The target was an outer membrane lipoprotein BamD-like domain-containing protein from Cupriavidus.

Target sequence: MLQNTVATLQKQQKDYYADLDARLKKFEPQHASVEDRQGTSQPGEKPEYDAALKHFQAGDFKSAGNAFSSFIKKYPQSPYLPLAQYWLGNSLYAQRDYKGSTWVLHKMIDANPRHPKVPDAMIAVANNQLESGQKAAGRETLEQVVAKYPGTEGARAADNRLKTLK

Starting minibinder: MKIKKKFKKFFKKNKEDLDEEQRKLLKKVIKKYLDGDPDEAPPAFAKLLNGISPPIALGILIDFERIVKS

The two are predicted to dock like this:
Amino acid sequence: MLQNTVATLQKQQKDYYADLDARLKKFEPQHASVEDRQGTSQPGEKPEYDAALKHFQAGDFKSAGNAFSSFIKKYPQSPYLPLAQYWLGNSLYAQRDYKGSTWVLHKMIDANPRHPKVPDAMIAVANNQLESGQKAAGRETLEQVVAKYPGTEGARAADNRLKTLK
Amino acid sequence: MKIKKKFKKFFKKNKEDLDEEQRKLLKKVIKKYLDGDPDEAPPAFAKLLNGISPPIALGILIDFERIVKS
């Protein structure tokens, strides 16, 4: 059972990456931009950001977290910084590091309240709070998404989650 | 609670964040696991997670793992 589980996970990673590559080619980043953040990126920033994101897309959340953490330290003025913080937060949540995830997501949200990923980042904060047994805080965070970002897909998702929390 | 009941609650909790294709894929993942053939579930699960925002997709994954490891 354990050996079969390991083989399944290895095959899962390989199959996921192959399928993801085929799908991403259809949506090749001809529209890939640093979402709503202006700035001058250094030549190495985009390749390193893309490499870190590949780990996340492959489900290797430990490698993704390490790579995004390194990115943030190396390029603290990058126009990719809010996105790197967002992905690091999601990577840490996937690793069940709820405190680390919440910390970095709050830094992203506080510094970039109008960034398009903020509604999703706040849902991630709520997820961390709920998994930590902080039901009241998680509910409040979801209520803030609905109140502050009406009309977004994130607000709709937050509203759906609130209905299931009772 | 029996695992089928846990998956029913799991699906009901998450379906509102999913479009019809994604709901179909989630049902397929659940069915493959219940039928005892987990090696055939991974492609459907990868396809499901590809089109969903990361916080929602990861929440679904963590809930699923909690059920299968309980």

Every structure and outcome here was computed, and none has been tested in the lab.

## Variant 1: P42H and L58V

With P42H and L58V, the binder scored below the starting design. Its Leu58, on helix 4, had nestled among target Phe56, Phe61, Asn90, Tyr93 and Ala94, while Pro42 on its helix 3 had no consistent partner. The variant could not be placed reliably. Valine may be too short for that largely aromatic patch, though the substitutions were not tested separately.

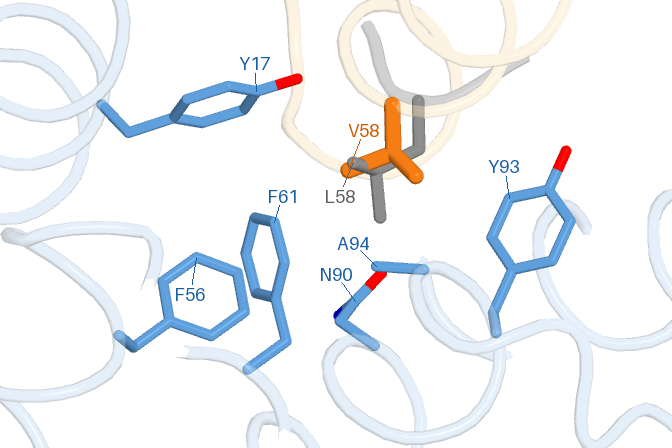
L58V near target Phe56, Phe61 and Tyr93, with the old side chain gray, the new one orange and target residues blue. Here and below, any dashes link polar atoms that lie close in one sampled model; only those that persist from model to model count as bonds in the text.

## Variant 2: P55I and R66Q

P55I with R66Q made predicted binding far weaker than the starting design's. On binder helix 4, Pro55 had fitted against target Asp120, Ile123 and Ala124, with a backbone hydrogen bond to Asn127. Binder Arg66 had formed a salt bridge with target Glu131, despite lying near Arg96. No dependable complex emerged, perhaps because isoleucine disturbed proline's compact fit or glutamine removed the charge pair.

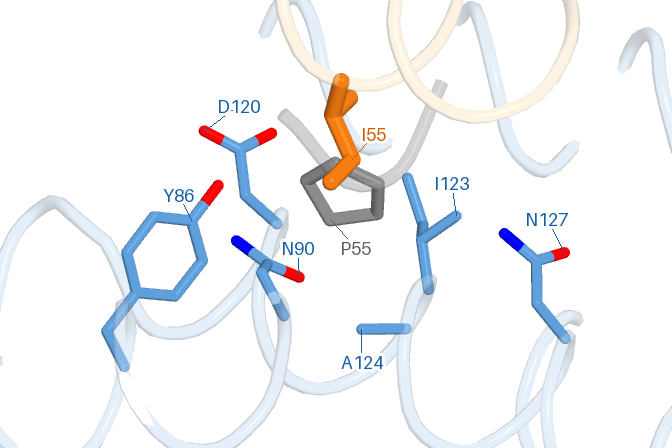
P55I beside target Asp120, Ile123, Ala124 and Asn127.

## Variant 3: P54K and E65D

Combining P54K and E65D gave a much poorer predicted binder than the start. Binder Pro54 had rested on target Phe56, Tyr86 and Trp87, and Glu65, farther along helix 4, had paired with target Arg96. The new arrangement was uncertain, but lysine would bring a charge into an aromatic patch, and aspartate has less reach than glutamate.

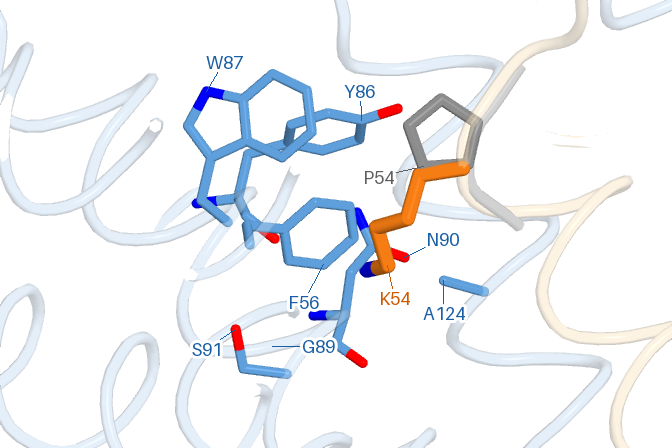
P54K, overlaid on the earlier pose, with target Phe56, Tyr86 and Trp87.

## Variant 4: S53A and P55Y

The S53A and P55Y variant was far less likely to bind than the start, by the model. Ser53, in the binder loop before helix 4, had only grazed target Asp120. With no trustworthy placement to inspect, one possible explanation is that tyrosine was too large for the spot binder Pro55 had occupied beside target Ile123 and Ala124.

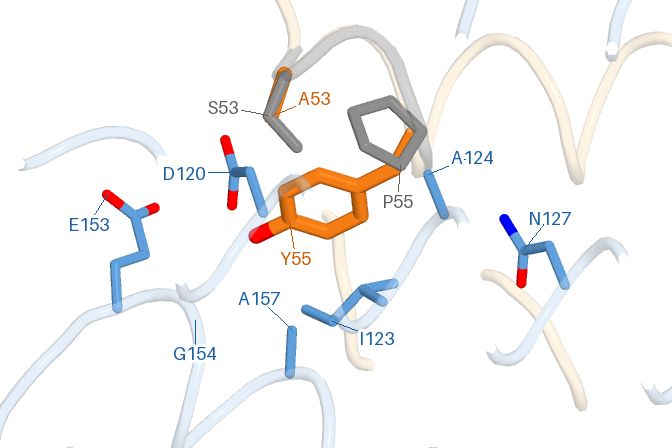
P55Y and S53A, overlaid on the earlier pose, with target Asp120, Ile123 and Ala124.

## Variant 5: E16A and P54D

E16A and P54D together were expected to reduce affinity relative to the start. The binder docked differently, and its position 16, on helix 1, exchanged target Asn160 for Thr164. Binder Asp54 left proline's aromatic partners for salt bridges with target Lys26 and Lys117, close to the like-charged Asp120. The new charge pairs apparently did not make up for what was lost.

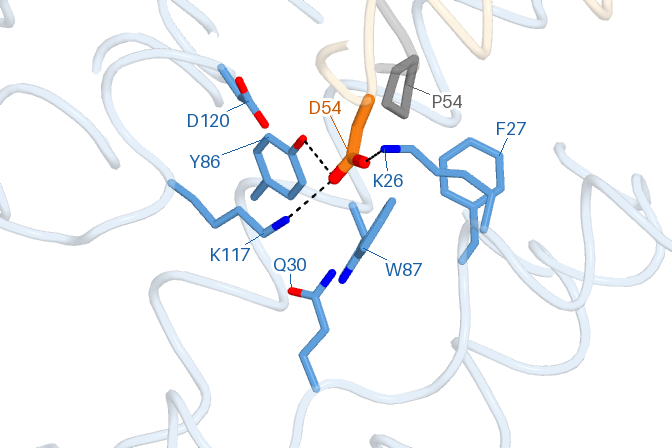
P54D with target Lys26, Tyr86, Trp87, Lys117 and Asp120.

## Variant 6: P42I and I62N

P42I plus I62N scored far below the starting design. Ile62 on binder helix 4 had leaned against target Tyr93, and the variant found no well-defined position. A short, polar asparagine may cover that ring poorly, although replacing binder Pro42 could also have affected helix 3.

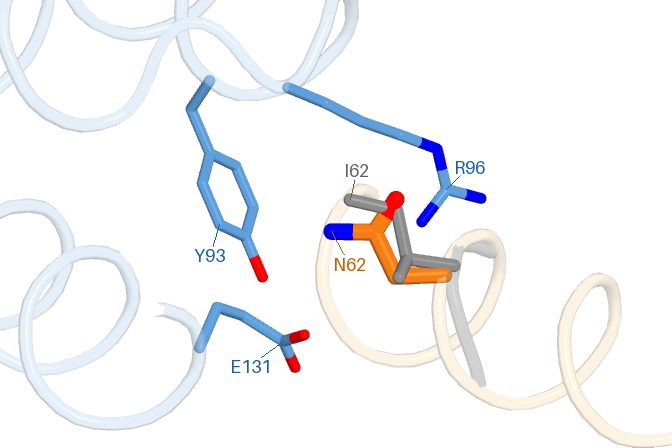
I62N, overlaid on the earlier pose, with target Tyr93, Arg96 and Glu131.

## Variant 7: D39Y and I56M

Predicted binding was much weaker with D39Y and I56M than at the start. Asp39 on binder helix 3 had made no lasting contact, and Ile56 on helix 4 had merely brushed target Ala157. The variant's placement was unreliable, and those sparse contacts do not explain the drop.

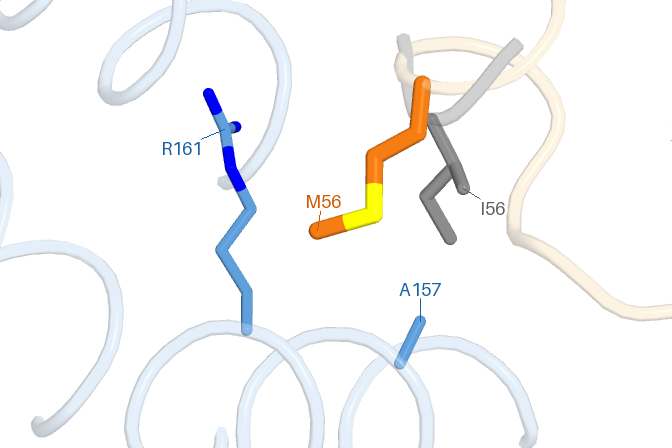
I56M near target Ala157 and Arg161.

## Variant 8: A46K and G59W

A46K with G59W scored above the start, and both were carried forward in the best design so far. Gly59 on binder helix 4 had hardly reached target Tyr93, whereas tryptophan lay against Asn127, Leu130 and Arg161. On helix 3 of the shifted binder, Lys46 gained a contact with target Ala58, and Leu49 reached target Phe61. The broad indole plausibly covered surface that glycine left bare, but either substitution could have contributed.

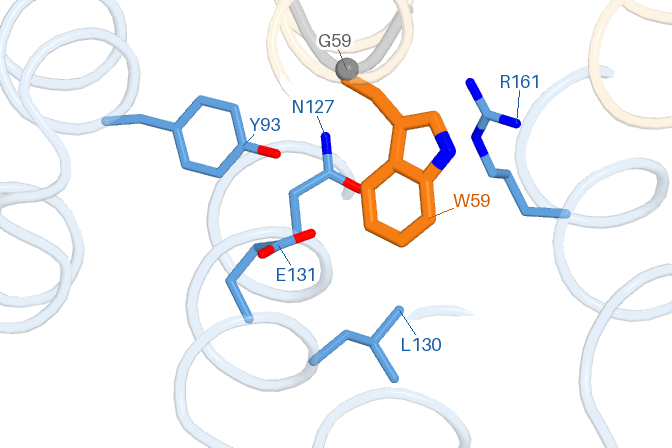
G59W among target Tyr93, Asn127, Leu130 and Arg161.

## Variant 9: N14S and R66K

Adding N14S and R66K produced a far poorer predicted binder than variant 8. On binder helix 1, position 14 lost a faint contact with target Arg161, while binder Lys66 kept the salt bridge to target Glu131. The binder shifted, separating its Leu61 from target Phe61. These modest changes do not readily account for so large a loss.

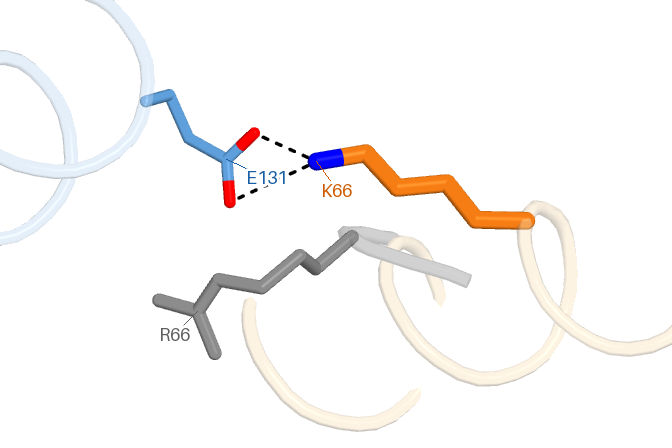
R66K and target Glu131, with the old binder overlaid on the new pose.

## Variant 10: L49Y and E65L

L49Y and E65L were expected to reduce affinity sharply from variant 8. Binder position 49 left target Phe56 and Phe61 for Tyr16 and Arg23, and binder position 65 traded its salt bridge with target Arg96 for contact with Gln13. The binder also gained contacts near the target's N-terminus while releasing target Gln57 and Ala58. Tyrosine's bulk or the missing charge may have unsettled the earlier fit.

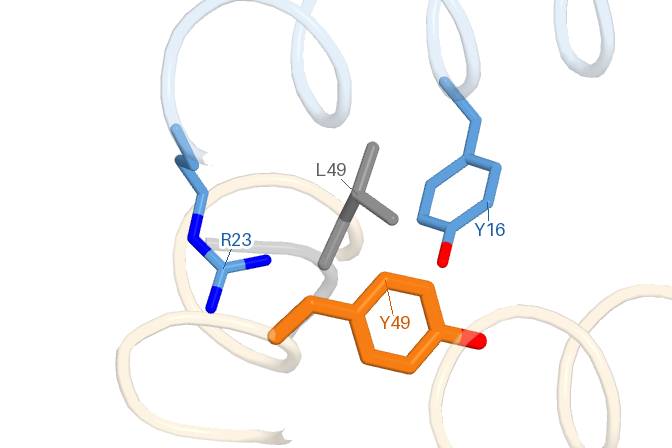
L49Y with target Tyr16 and Arg23, the old binder overlaid on the new pose.

## Variant 11: D17N and I60V

With D17N and I60V, predicted binding was weaker than for variant 8. Asp17 on binder helix 1 had made a hydrogen bond to target Asn160 and a salt bridge to Arg161, but neutral asparagine only skimmed them. Binder position 60 had no regular partner either way, making the lost carboxylate the likelier cause.

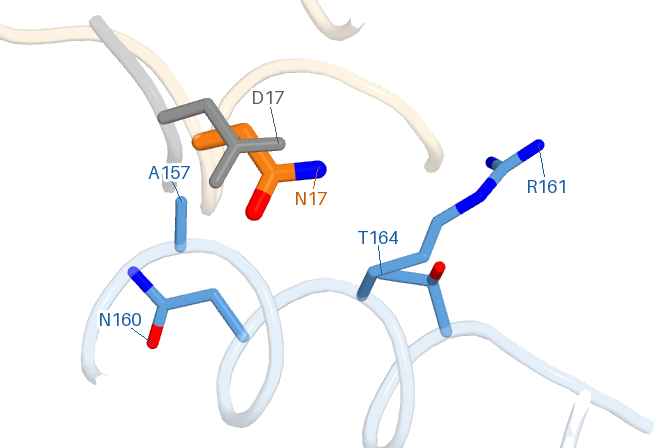
D17N beside target Ala157, Asn160 and Arg161.

## Variant 12: L49T and N50S

The pair L49T and N50S scored below variant 8. On binder helix 3, Leu49 had covered target Phe56 and Phe61, and Asn50 had hydrogen-bonded to the backbone of target Gln57. Neither replacement held a contact, probably for lack of reach. As the binder moved, its Lys46, Ser53 and Leu61 also lost interactions.

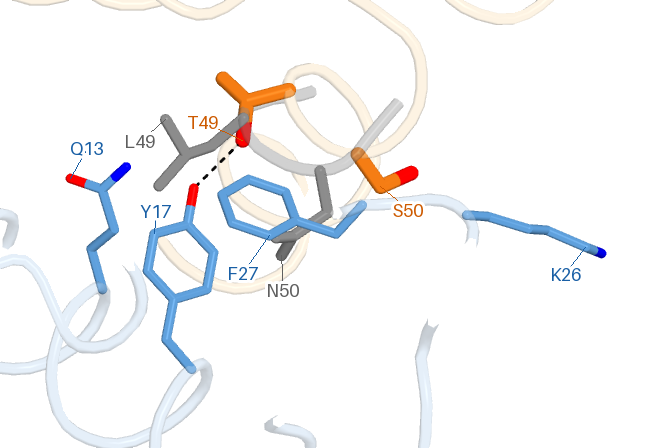
L49T and N50S with target Gln13, Tyr17, Lys26 and Phe27, the old binder overlaid on the new pose.

## Variant 13: K46Q and E65A

K46Q with E65A left the design far less likely to bind than variant 8, by the model. It adopted another orientation, in which binder Gln46 was away from target Ala58 and just grazed Tyr16, while binder Ala65 sat against target Phe61. Alanine cannot form a salt bridge with target Arg96, so that pairing may have helped orient the binder.

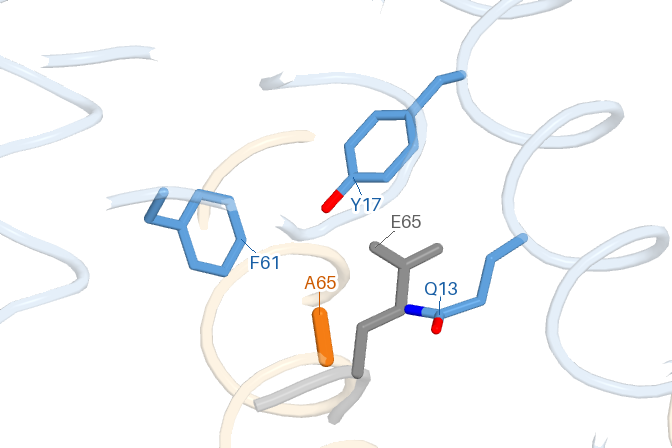
E65A with target Gln13, Tyr17 and Phe61, the old binder overlaid on the new pose.

## Variant 14: P55L and L58G

P55L and L58G greatly weakened predicted binding compared with variant 8. The binder sat differently, with its Leu55 retaining only target Asp120 among proline's partners and its Gly58 keeping none of leucine's. Glycine offers no side chain to the aromatic patch and tends to destabilize helices, either of which could have mattered.

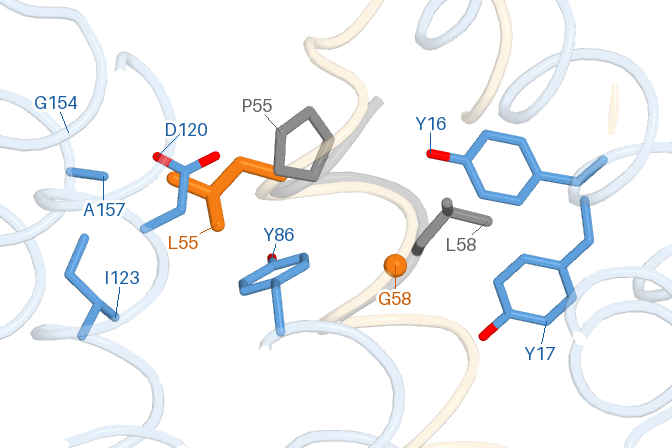
P55L and L58G with target Tyr86, Asp120 and Ile123, the old binder overlaid on the new pose.

## Variant 15: K13D and I62R

K13D and I62R were expected to enhance affinity over variant 8, and both joined the best design so far. Binder Arg62 kept isoleucine's contact with target Tyr93, hydrogen-bonded to Tyr98 and the backbones of Tyr93 and Ala94, and lay along Arg96 and Glu131. On binder helix 1, Asp13 settled against target Thr164, which lysine had scarcely reached. These gains may have outweighed repulsion from target Arg96 and a shift that cost binder Leu58 and Leu61 some aromatic packing.

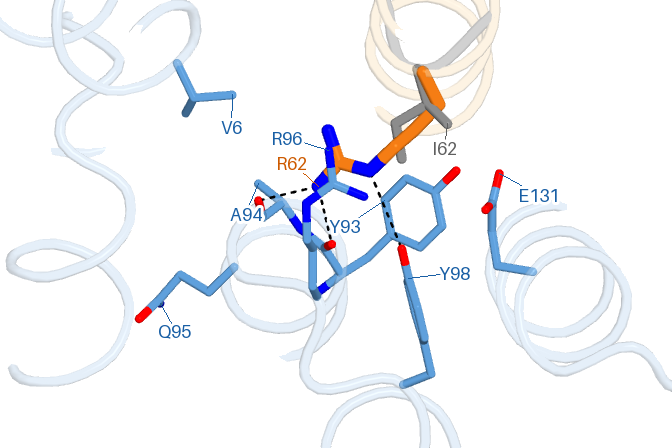
I62R with target Tyr93, Ala94, Arg96, Tyr98 and Glu131, the old binder overlaid on the new pose.

## Variant 16: I3K and I56V

I3K plus I56V gave a better predicted binder than variant 15, and both were kept. Position 3 on binder helix 1 stayed out of the interface, while binder Val56 touched target Ala157 more lightly than isoleucine had. A shift also removed binder Glu16's backbone hydrogen bond to target Asn160 and binder Pro54's contact with target Asn90. The contacts leave this improvement unexplained.

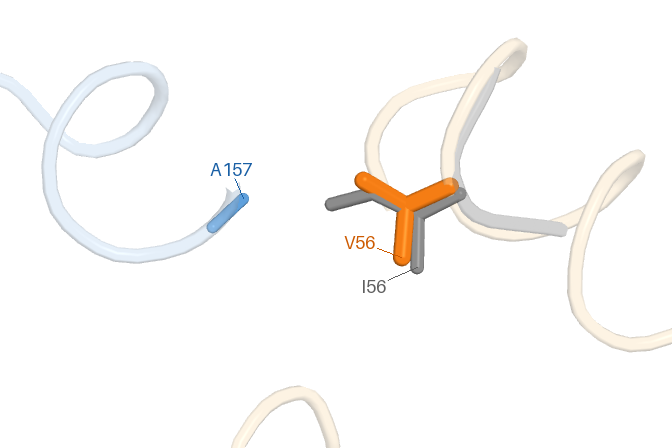
I56V next to target Ala157.

## Variant 17: D17H and W59R

D17H with W59R scored far below variant 16. Binder Asp17 had hydrogen-bonded to target Asn160, and binder Trp59 had spread across target Asn127, Leu130, Glu131 and Arg161. No convincing complex was predicted. Arginine lacks the broad nonpolar ring and might be repelled by target Arg161, though the histidine could share the blame.

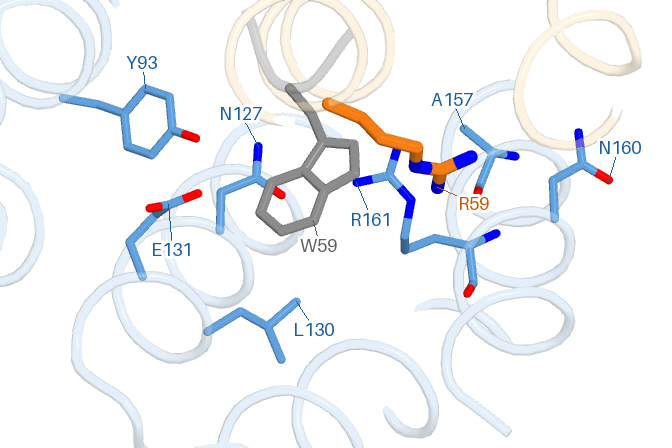
W59R, overlaid on the earlier pose, with target Asn127, Leu130, Glu131 and Arg161.

## Variant 18: K12E and S53E

After K12E and S53E, the design was less likely to bind than variant 16, by the model. Position 12 on binder helix 1 remained unengaged. Binder Ser53 had hydrogen-bonded to target Asp120, whereas glutamate bonded to target Tyr86 and paired with Lys117. It also put a negative charge against Asp120, which may have outweighed those gains, and binder Leu49 lost target Phe56.

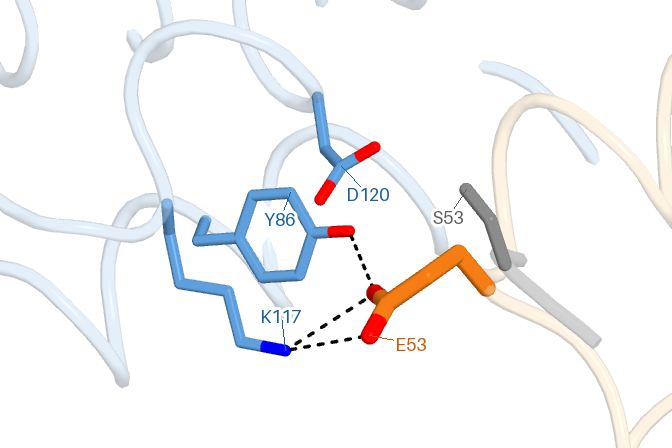
S53E among target Tyr86, Lys117 and Asp120.

## Variant 19: S53N and R62D

S53N and R62D made predicted binding much weaker than for variant 16. Binder Asn53 preserved the hydrogen bond to target Asp120. Binder Asp62 paired with target Arg96 and bonded to Tyr93, but gave up arginine's backbone hydrogen bonds and lay near the like-charged Glu131. Despite some new contacts elsewhere, the shifted binder's Leu58 lost target Phe61 and Ala94, and its Trp59 lost target Leu130. Matching one nearby charge apparently could not replace the earlier fit.

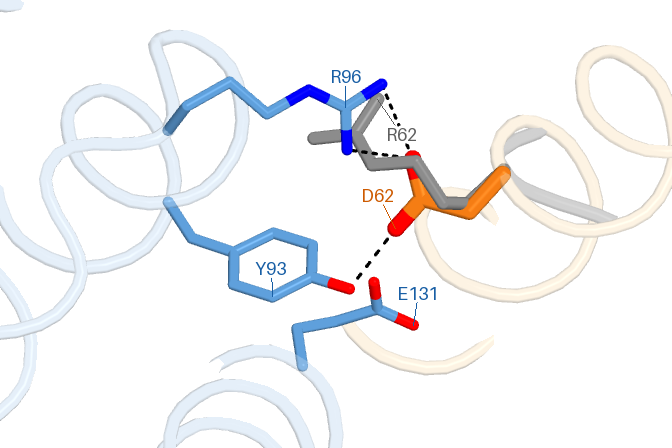
R62D with target Tyr93, Arg96 and Glu131, the old binder overlaid on the new pose.

## The final design and what the predictions favor

Variant 16 was the best overall and scored far above the start, with a confidently predicted interface. It carried I3K, K13D, A46K, I56V, G59W and I62R.

Final sequence: MKKKKKFKKFFKDNKEDLDEEQRKLLKKVIKKYLDGDPDEAPPAFKKLLNGISPPVALWILRDFERIVKS

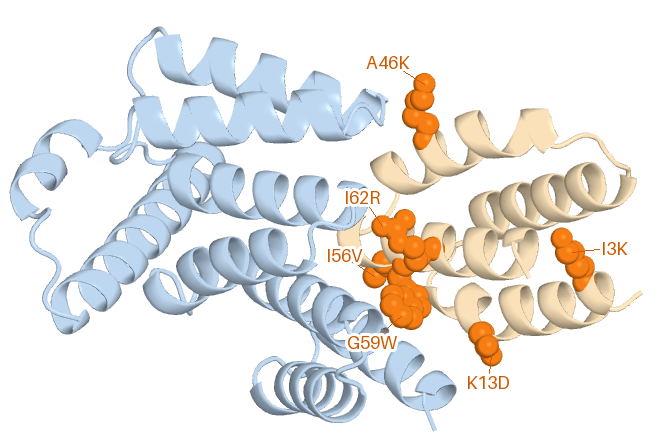
The final complex, with the target pale blue, the binder pale orange and side chains that differ from the start as orange spheres.

Because substitutions came in pairs, preferences at single positions are inferences. Binder helix 4 carried most of the interface. There the predictions favored compact prolines at 54 and 55, against target Phe56 and Trp87 and against Ile123 and Ala124, respectively. They also favored leucine at 58 beside target Phe61 and Tyr93, and a broad aromatic at 59 over target Leu130. Farther along, long charged side chains fared best: binder Arg62 reaching the target backbone, Glu65 pairing with target Arg96, and Arg66 with target Glu131.

Around this core, the predictions favored binder Asp17 near target Asn160, Leu49 on the target's Phe56 and Phe61, Asn50 and Lys46 beside target Gln57 and Ala58, and a small, neutral hydrogen-bond donor at 53 facing target Asp120. They argued against charges at binder position 54, added bulk at 55, shorter side chains at 49 or 58, loss of the glutamate at 65, and acidic groups at 53 or 62, where the target presents its own.